# Mutating an antibody Fv against a bacterial DUF5615 domain-containing protein

Target sequence: MKPRFLLDENVSLNVQTQLKRLGNEIVVLAVGDPDAPSKGTQDPEILLWLEANDFILVTENRRTMPDHLTRHYEEGHFVPGILWIRPRTSLGRIVETLFQLWLSSEHEQFLHRNEFIP

Starting Fv: VH: EVQLVQSGAEVKKPGASVKVSCKASGYNLNIFSIHWVRQAPGQGLEWIGGIIPFFGNPYYRRKFQGRVTMTADTSTSTVYMELSSLRSEDTAVYYCARVKRGKGRRKDNGDYWGQGTLVTVSS VL: DVQVTQSPSSLSASVGDRVTITCRSSQSHKSSFGKDALSWYLHKPGKAPQLLIYDASTRESGVPDRFSGSGSGTDFTLTISSLQPEDFATYYCLQFEGHFLTFGQGTKVEIK

Folding the sequences together gives this model.
Amino acid sequence: MKPRFLLDENVSLNVQTQLKRLGNEIVVLAVGDPDAPSKGTQDPEILLWLEANDFILVTENRRTMPDHLTRHYEEGHFVPGILWIRPRTSLGRIVETLFQLWLSSEHEQFLHRNEFIP
Amino acid sequence: EVQLVQSGAEVKKPGASVKVSCKASGYNLNIFSIHWVRQAPGQGLEWIGGIIPFFGNPYYRRKFQGRVTMTADTSTSTVYMELSSLRSEDTAVYYCARVKRGKGRRKDNGDYWGQGTLVTVSS
Amino acid sequence: DVQVTQSPSSLSASVGDRVTITCRSSQSHKSSFGKDALSWYLHKPGKAPQLLIYDASTRESGVPDRFSGSGSGTDFTLTISSLQPEDFATYYCLQFEGHFLTFGQGTKVEIK
């Protein structure tokens, strides 16, 4: 199965738009979409949603999400994977990196993984 | 199986520093906090701090702020705690731990402690 | 910082006795999933601390059912229903505050 991405609330919606232009079959949701968590959903609830719906998170949230992720795992839960956007990464680099990961990887390869991108 | 294995006993003089290692095996060191807890002779358990290895973010008890440094090397699955400006009251057994906080269904969701490292500070 | 106080600091008991240890936190803290973030540990000299209870009342796997935890908010209790020879040890409650850990000062349970 190809990677399925959820873009965190802070990630530009242009990332979603440009990924879909590169491949209309790419499954990419953003927080706030009808089938995704609502805007303002707290980190622990996002993590539970990822686990239940089998999505890889793409996030810039290095302030609060790291602590919640660690607690989520320490409390016996998991996530399909998380991609952490490095500070000052351009939109084009984010899109290119996500697209290359989608081309070269299967969804299952991200299980329990945390990767900085680009 | 998950294991935490610590470096051996150390004898130090007042004013020196000590660096204790904690090597993790049987799981990805990545996102679980590794905590450091000590017990001085005749004293209770005292939390020093912890670190989330993937993010490199240490958390220190205020008492130790400025004297302790915690680091992680994920390539060798090892966490380090360095305590500087040692005093005789720093003589203790130091433990590293991955502390369980909830139930969960993961096979490796347990409470794991290193064997302890005796640090003796004497003039 | 959260302050955590255990009572009593020590006690003497015989095999078969019921033992009750209390733990009070200066603040109530919940896990990210709404459970009381309070654990109980057993510690013997020369060994690593052993988890007995987490989430205030949930017994860790392999821990005998004579150990039980109760309480909520800021007041918690560890009960040993019938003390066994291997239960003579020092007991600690552990309060989580986010990623910060605060141990109580300990309760030493001594024979007789």

The site centres on a target helix running from P66 to E75, whose exposed residues include D67, R71, E74 and E75. Around it lie the G76 to F78 loop, a second helix carrying P44 and L48, and a strand surface that includes W84 and F116. The Fv starts with all three heavy-chain CDRs in contact, along with CDR-L1 and CDR-L3.

Binder residues are marked HC (heavy chain) or LC (light chain), and unmarked residues belong to the target. Numbering is sequential along each chain and follows no antibody scheme. Every structure and every effect on binding here is computed, not measured.

## LC S32->D

LC S32->D greatly improves predicted affinity for the target. In CDR-L1, the serine rests against P44 and hydrogen bonds to E75. Aspartate keeps the P44 contact and trades that bond for a hydrogen bond to H68 and a salt bridge with R71.

Pairing a carboxylate with the arginine on this otherwise acidic helix probably explains the gain. It comes even though LC H99 loses its contact with R71 and LC D55 ends up near the like-charged E75. This mutant becomes the running best.

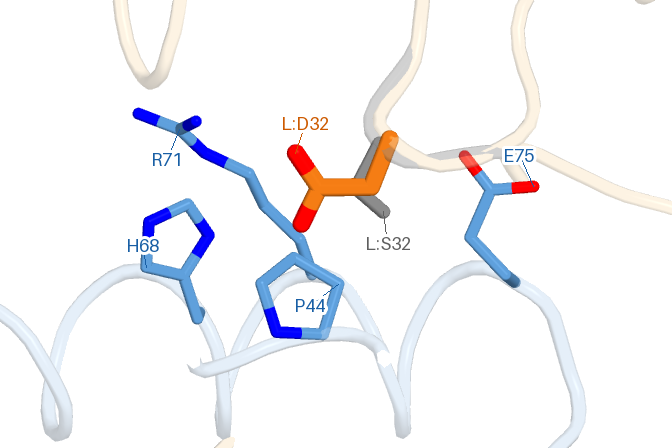
LC S32->D with the old side chain in gray, the new one in orange, and target residues P44, H68, R71 and E75 in blue. The close-ups each come from a single predicted structure, whose polar contacts are dashed; some don't hold up in repeat predictions, and the text doesn't count them.

## HC F55->D and HC K103->E

Combining HC F55->D with HC K103->E is predicted to hurt binding badly. Beforehand, HC F55 in CDR-H2 lies against P66 and W84, while HC K103 in CDR-H3 only grazes E75. The mutant cannot be placed reliably on the target, so it has no new contacts to read.

A charge on a hydrophobic patch and a glutamate near E75 are both plausible liabilities, but their effects cannot be separated here. Neither mutation is kept.

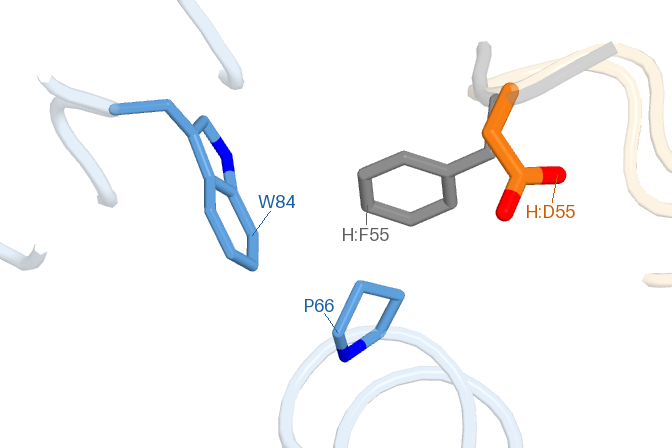
HC F55->D, shown with target residues P66 and W84.

## HC G104->D

What HC G104->D does to modelled binding is weaken it sharply. This CDR-H3 glycine makes a main-chain hydrogen bond with the backbone of E75, whereas aspartate finds no lasting contact. HC R105 and HC R106 also lose their backbone bonds to G76, although HC R105 now leans on G76 and H77.

The loop likely needs glycine's small size or conformational freedom to lie along the target backbone, and an acid near E75 may add repulsion. The glycine stays.

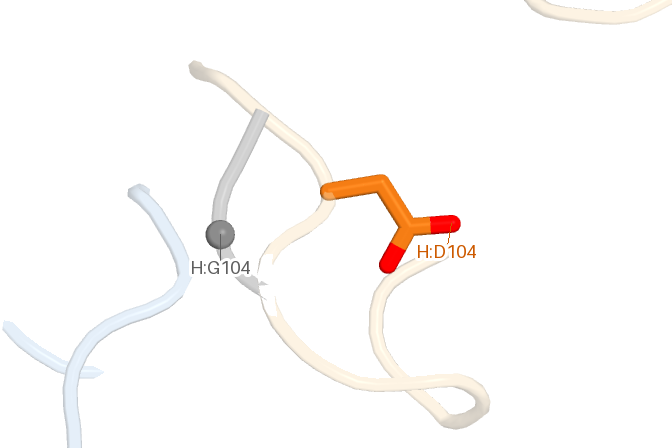
HC G104->D, with the old binder laid onto the new pose and no target residue near enough to draw.

## LC H99->M

The LC H99->M mutant is predicted to bind more tightly than the running best. In CDR-L3, histidine hydrogen bonds to D67 and touches D67 and T70. Methionine gives up the bond but stretches across D67, T70 and R71.

Meanwhile HC Y59 gains a hydrogen bond to D67, HC F55 reaches F116, and the charge of HC R101 no longer sits close to R71. A flexible nonpolar side chain seems to fit this helix face while leaving D67 to another partner. LC M99 is carried forward with LC D32.

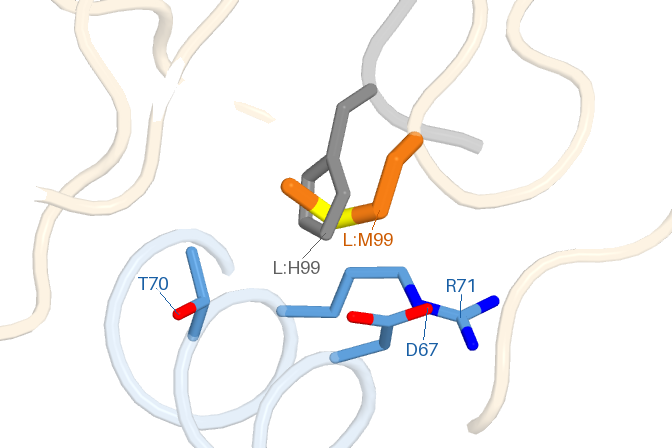
LC H99->M beside target residues D67, T70 and R71.

## LC F33->Y

The expected consequence of LC F33->Y is roughly preserved binding. The CDR-L1 phenylalanine sits against L48, E75 and H77. Tyrosine keeps those contacts, adds P44 and H72, and hydrogen bonds to H72, as its hydroxyl allows.

Elsewhere, HC I52 picks up D67 and HC R106 picks up F78, while LC M99 slips off T70. The added contacts bring no clear benefit, so the running best is unchanged.

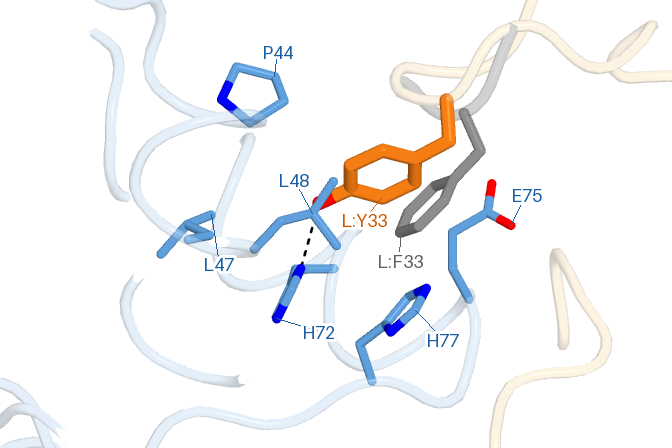
LC F33->Y among target residues P44, L47, L48, H72, E75 and H77.

## HC R106->N

Incorporating HC R106->N is not expected to alter affinity appreciably. The CDR-H3 arginine lies against Y73 and G76 and hydrogen bonds to the backbones of Y73 and H77. The shorter asparagine retains only the G76 packing and the main-chain bond to G76, and HC F55 loses F116.

The arginine's longer reach therefore appears dispensable. With nothing gained, though, this mutant is set aside.

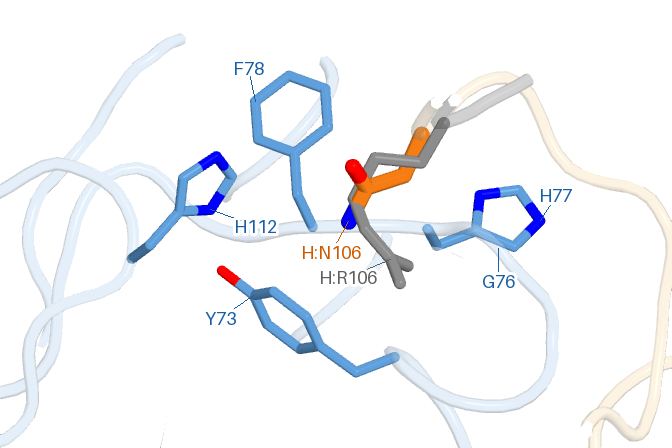
HC R106->N with target residues Y73, G76, H77, F78 and H112.

## HC R106->N and LC F33->Y

Together, HC R106->N and LC F33->Y improve predicted affinity. LC Y33 makes the same contacts as it does alone, including the hydrogen bond to H72. HC N106 holds G76 and now also bonds to the backbone of H77. Beyond the mutated positions, HC G102 gains a main-chain bond with E74, and HC L29 settles against Y73 and H112.

Each mutation is neutral alone, so the gain belongs to the pair. Both residues contact H77, and they may jointly let the Fv seat better around the end of the helix. Both enter the running best.

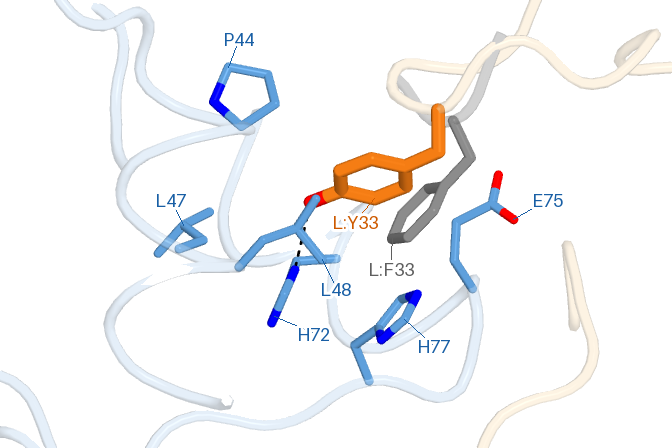
LC F33->Y in the double mutant, with target residues P44, L47, L48, H72, E75 and H77.

## HC P58->T and HC K103->S

The HC P58->T and HC K103->S pair is neutral for computed binding. HC position 58, in CDR-H2, has no stable target contact as either proline or threonine. HC K103 only brushes E75 and G76, and serine there gains a main-chain bond with E75.

Other contacts are traded: HC I31 gains H112, for example, while HC L29 loses Y73 and H112. The changes may simply cancel, and neither mutation is kept.

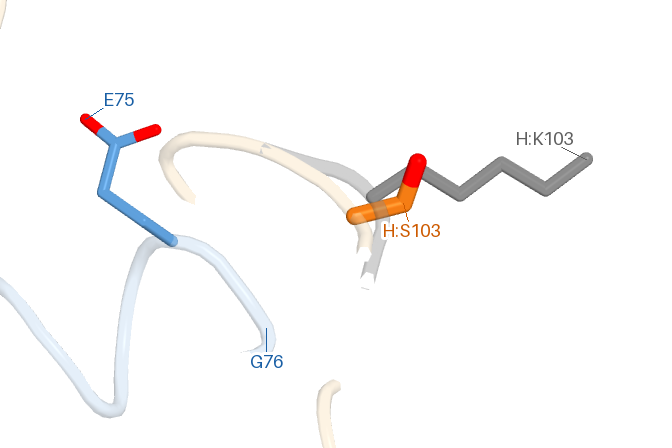
HC K103->S next to target residues E75 and G76.

## HC Y59->S

What HC Y59->S does to predicted binding is weaken it. The CDR-H2 tyrosine both presses against D67 and hydrogen bonds to it, while serine makes no consistent contact. HC L29 also comes away from the target, though HC I52 gains D67 and HC F54 gains E115.

Serine has a hydroxyl too, but presumably it takes the long aromatic side chain to deliver one to D67. The tyrosine stays.

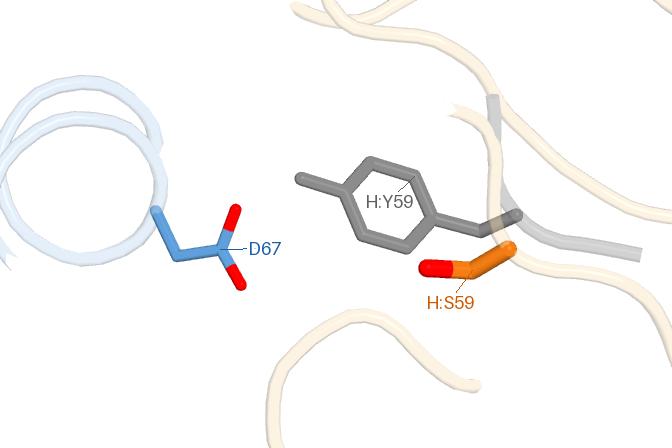
HC Y59->S and target residue D67.

## HC L29->R

The HC L29->R mutant is modelled to bind about as tightly as the running best. Leucine in CDR-H1 touches Y73 and H112. Arginine keeps only H112, and HC N106 gains some packing against H77.

Tolerance of so different a side chain suggests a peripheral position that contributes little. The leucine is retained.

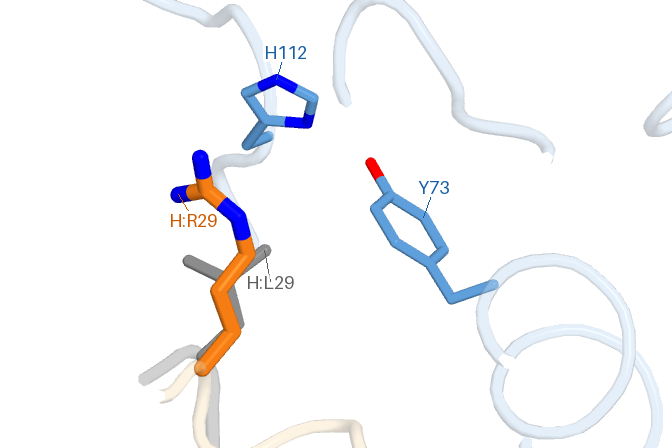
HC L29->R near target residues Y73 and H112.

## HC S33->R and LC G98->D

The predicted consequence of HC S33->R with LC G98->D is weakened binding. HC S33 in CDR-H1 holds E74 through both backbone and side-chain hydrogen bonds, and arginine replaces these with a backbone bond to T70. HC H35 and HC V99 pick up E74, but HC F32 loses it and HC L29 loses its contacts. LC position 98 in CDR-L3 only skims R71, as either glycine or aspartate.

Neither new charge forms a salt bridge. The bulky arginine may disturb the fit around E74, but neither mutation is tested alone. Both are dropped.

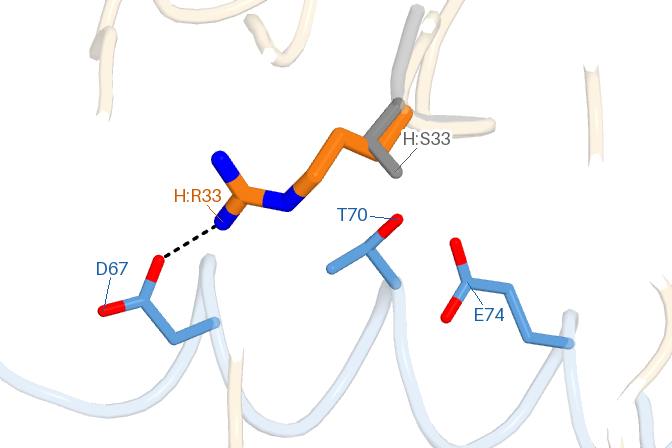
HC S33->R with target residues D67, T70 and E74.

## LC D32->S and LC M99->N

Incorporating LC D32->S and LC M99->N is expected to leave affinity about where it is. LC position 32 gives up P44 and the R71 salt bridge and returns to hydrogen bonding with E75. At LC position 99, asparagine replaces methionine's packing with hydrogen bonds to D67 and R71. HC S33 shifts from E74 to T70, HC H35 bonds to E74, and HC Y59 loses its bond to D67.

Given the large earlier effect of LC D32, this suggests compensation, perhaps because LC N99 takes over as the polar partner of R71. The running best keeps LC D32 and LC M99.

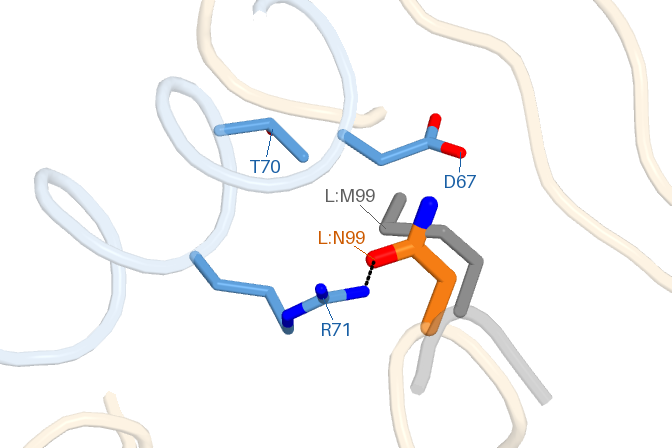
LC M99->N beside target residues D67, T70 and R71.

## HC N106->I and LC Y33->F

HC N106->I with LC Y33->F weakens computed affinity. Isoleucine keeps the main-chain bond to G76 and spreads over Y73, G76, H77 and F78, but its side chain cannot hydrogen bond to the H77 backbone. Phenylalanine loses P44 and the hydrogen bond to H72.

The extra nonpolar contact apparently does not make up for the lost polar ones. Removing the tyrosine already breaks up the favorable pair, so isoleucine itself need not be harmful. Neither mutation is kept.

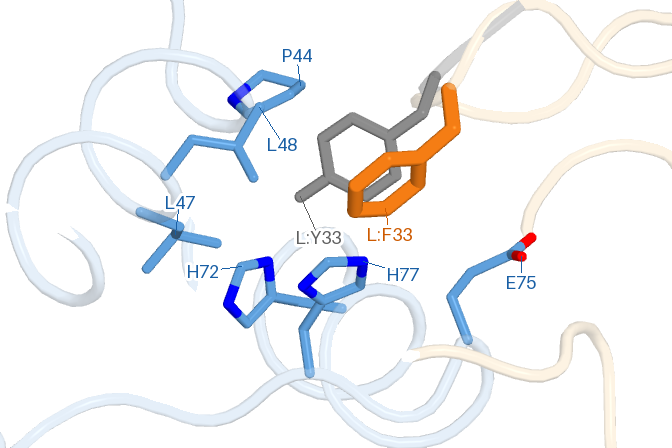
LC Y33->F among target residues P44, L47, L48, H72, E75 and H77.

## HC R101->Y

The HC R101->Y change is predicted to hurt binding severely. This CDR-H3 arginine lies along R71, E74 and E75 and forms a salt bridge with E74. Tyrosine keeps the main-chain bond to E74 and still touches both glutamates, but loses the salt bridge and the R71 contact. HC S33 also loses its backbone bond to E74, and HC L29 leaves the interface.

The likeliest cause is the missing positive charge beside two acidic residues. The arginine stays.

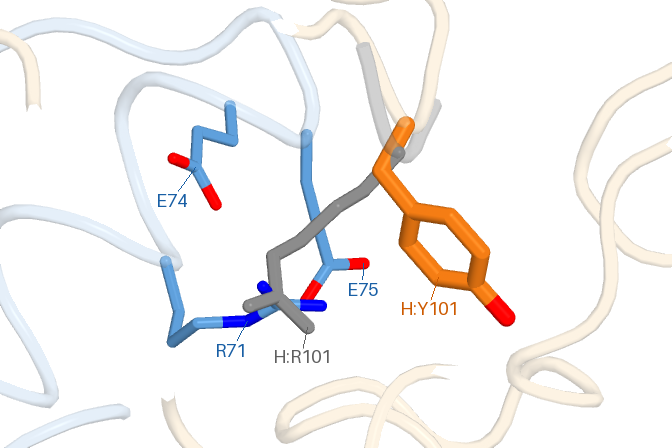
HC R101->Y with target residues R71, E74 and E75.

## The best design and what this target wants

The best design overall comes from the HC R106->N and LC F33->Y double mutant, which also carries LC S32->D and LC H99->M. It is predicted to bind far better than the start, and its interface is modelled with confidence.

Final Fv: VH: EVQLVQSGAEVKKPGASVKVSCKASGYNLNIFSIHWVRQAPGQGLEWIGGIIPFFGNPYYRRKFQGRVTMTADTSTSTVYMELSSLRSEDTAVYYCARVKRGKGRNKDNGDYWGQGTLVTVSS VL: DVQVTQSPSSLSASVGDRVTITCRSSQSHKSDYGKDALSWYLHKPGKAPQLLIYDASTRESGVPDRFSGSGSGTDFTLTISSLQPEDFATYYCLQFEGMFLTFGQGTKVEIK

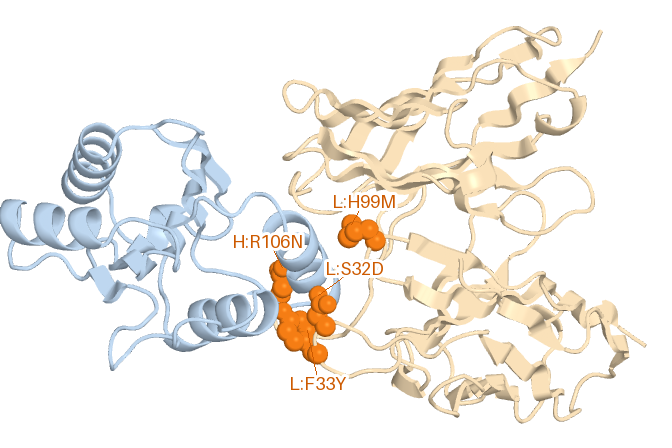
The whole final complex, with the target in pale blue, the binder in pale orange, and side chains that differ from the start as orange spheres.

The predictions favor a binder that gives the charged residues of the central helix suitable partners: arginine at HC 101 for E74, tyrosine at HC 59 for D67, and aspartate at LC 32 for R71, with methionine at LC 99 lying along the helix. Serine at LC 32 combined with asparagine at LC 99 is a comparable alternative. At the end of the helix, they favor glycine at HC 104, where CDR-H3 pairs with the target backbone, and tyrosine at LC 33 together with asparagine at HC 106.

On the less direct evidence of double mutants, they also favor keeping a small serine at HC 33 beside E74 and an aromatic ring at HC 55 against P66 and W84. HC 29, HC 58 and HC 103 appear to tolerate some variation. The changes to avoid are aspartate at HC 104, acids at HC 55 and HC 103 together, a short side chain at HC 59, and loss of the positive charge at HC 101.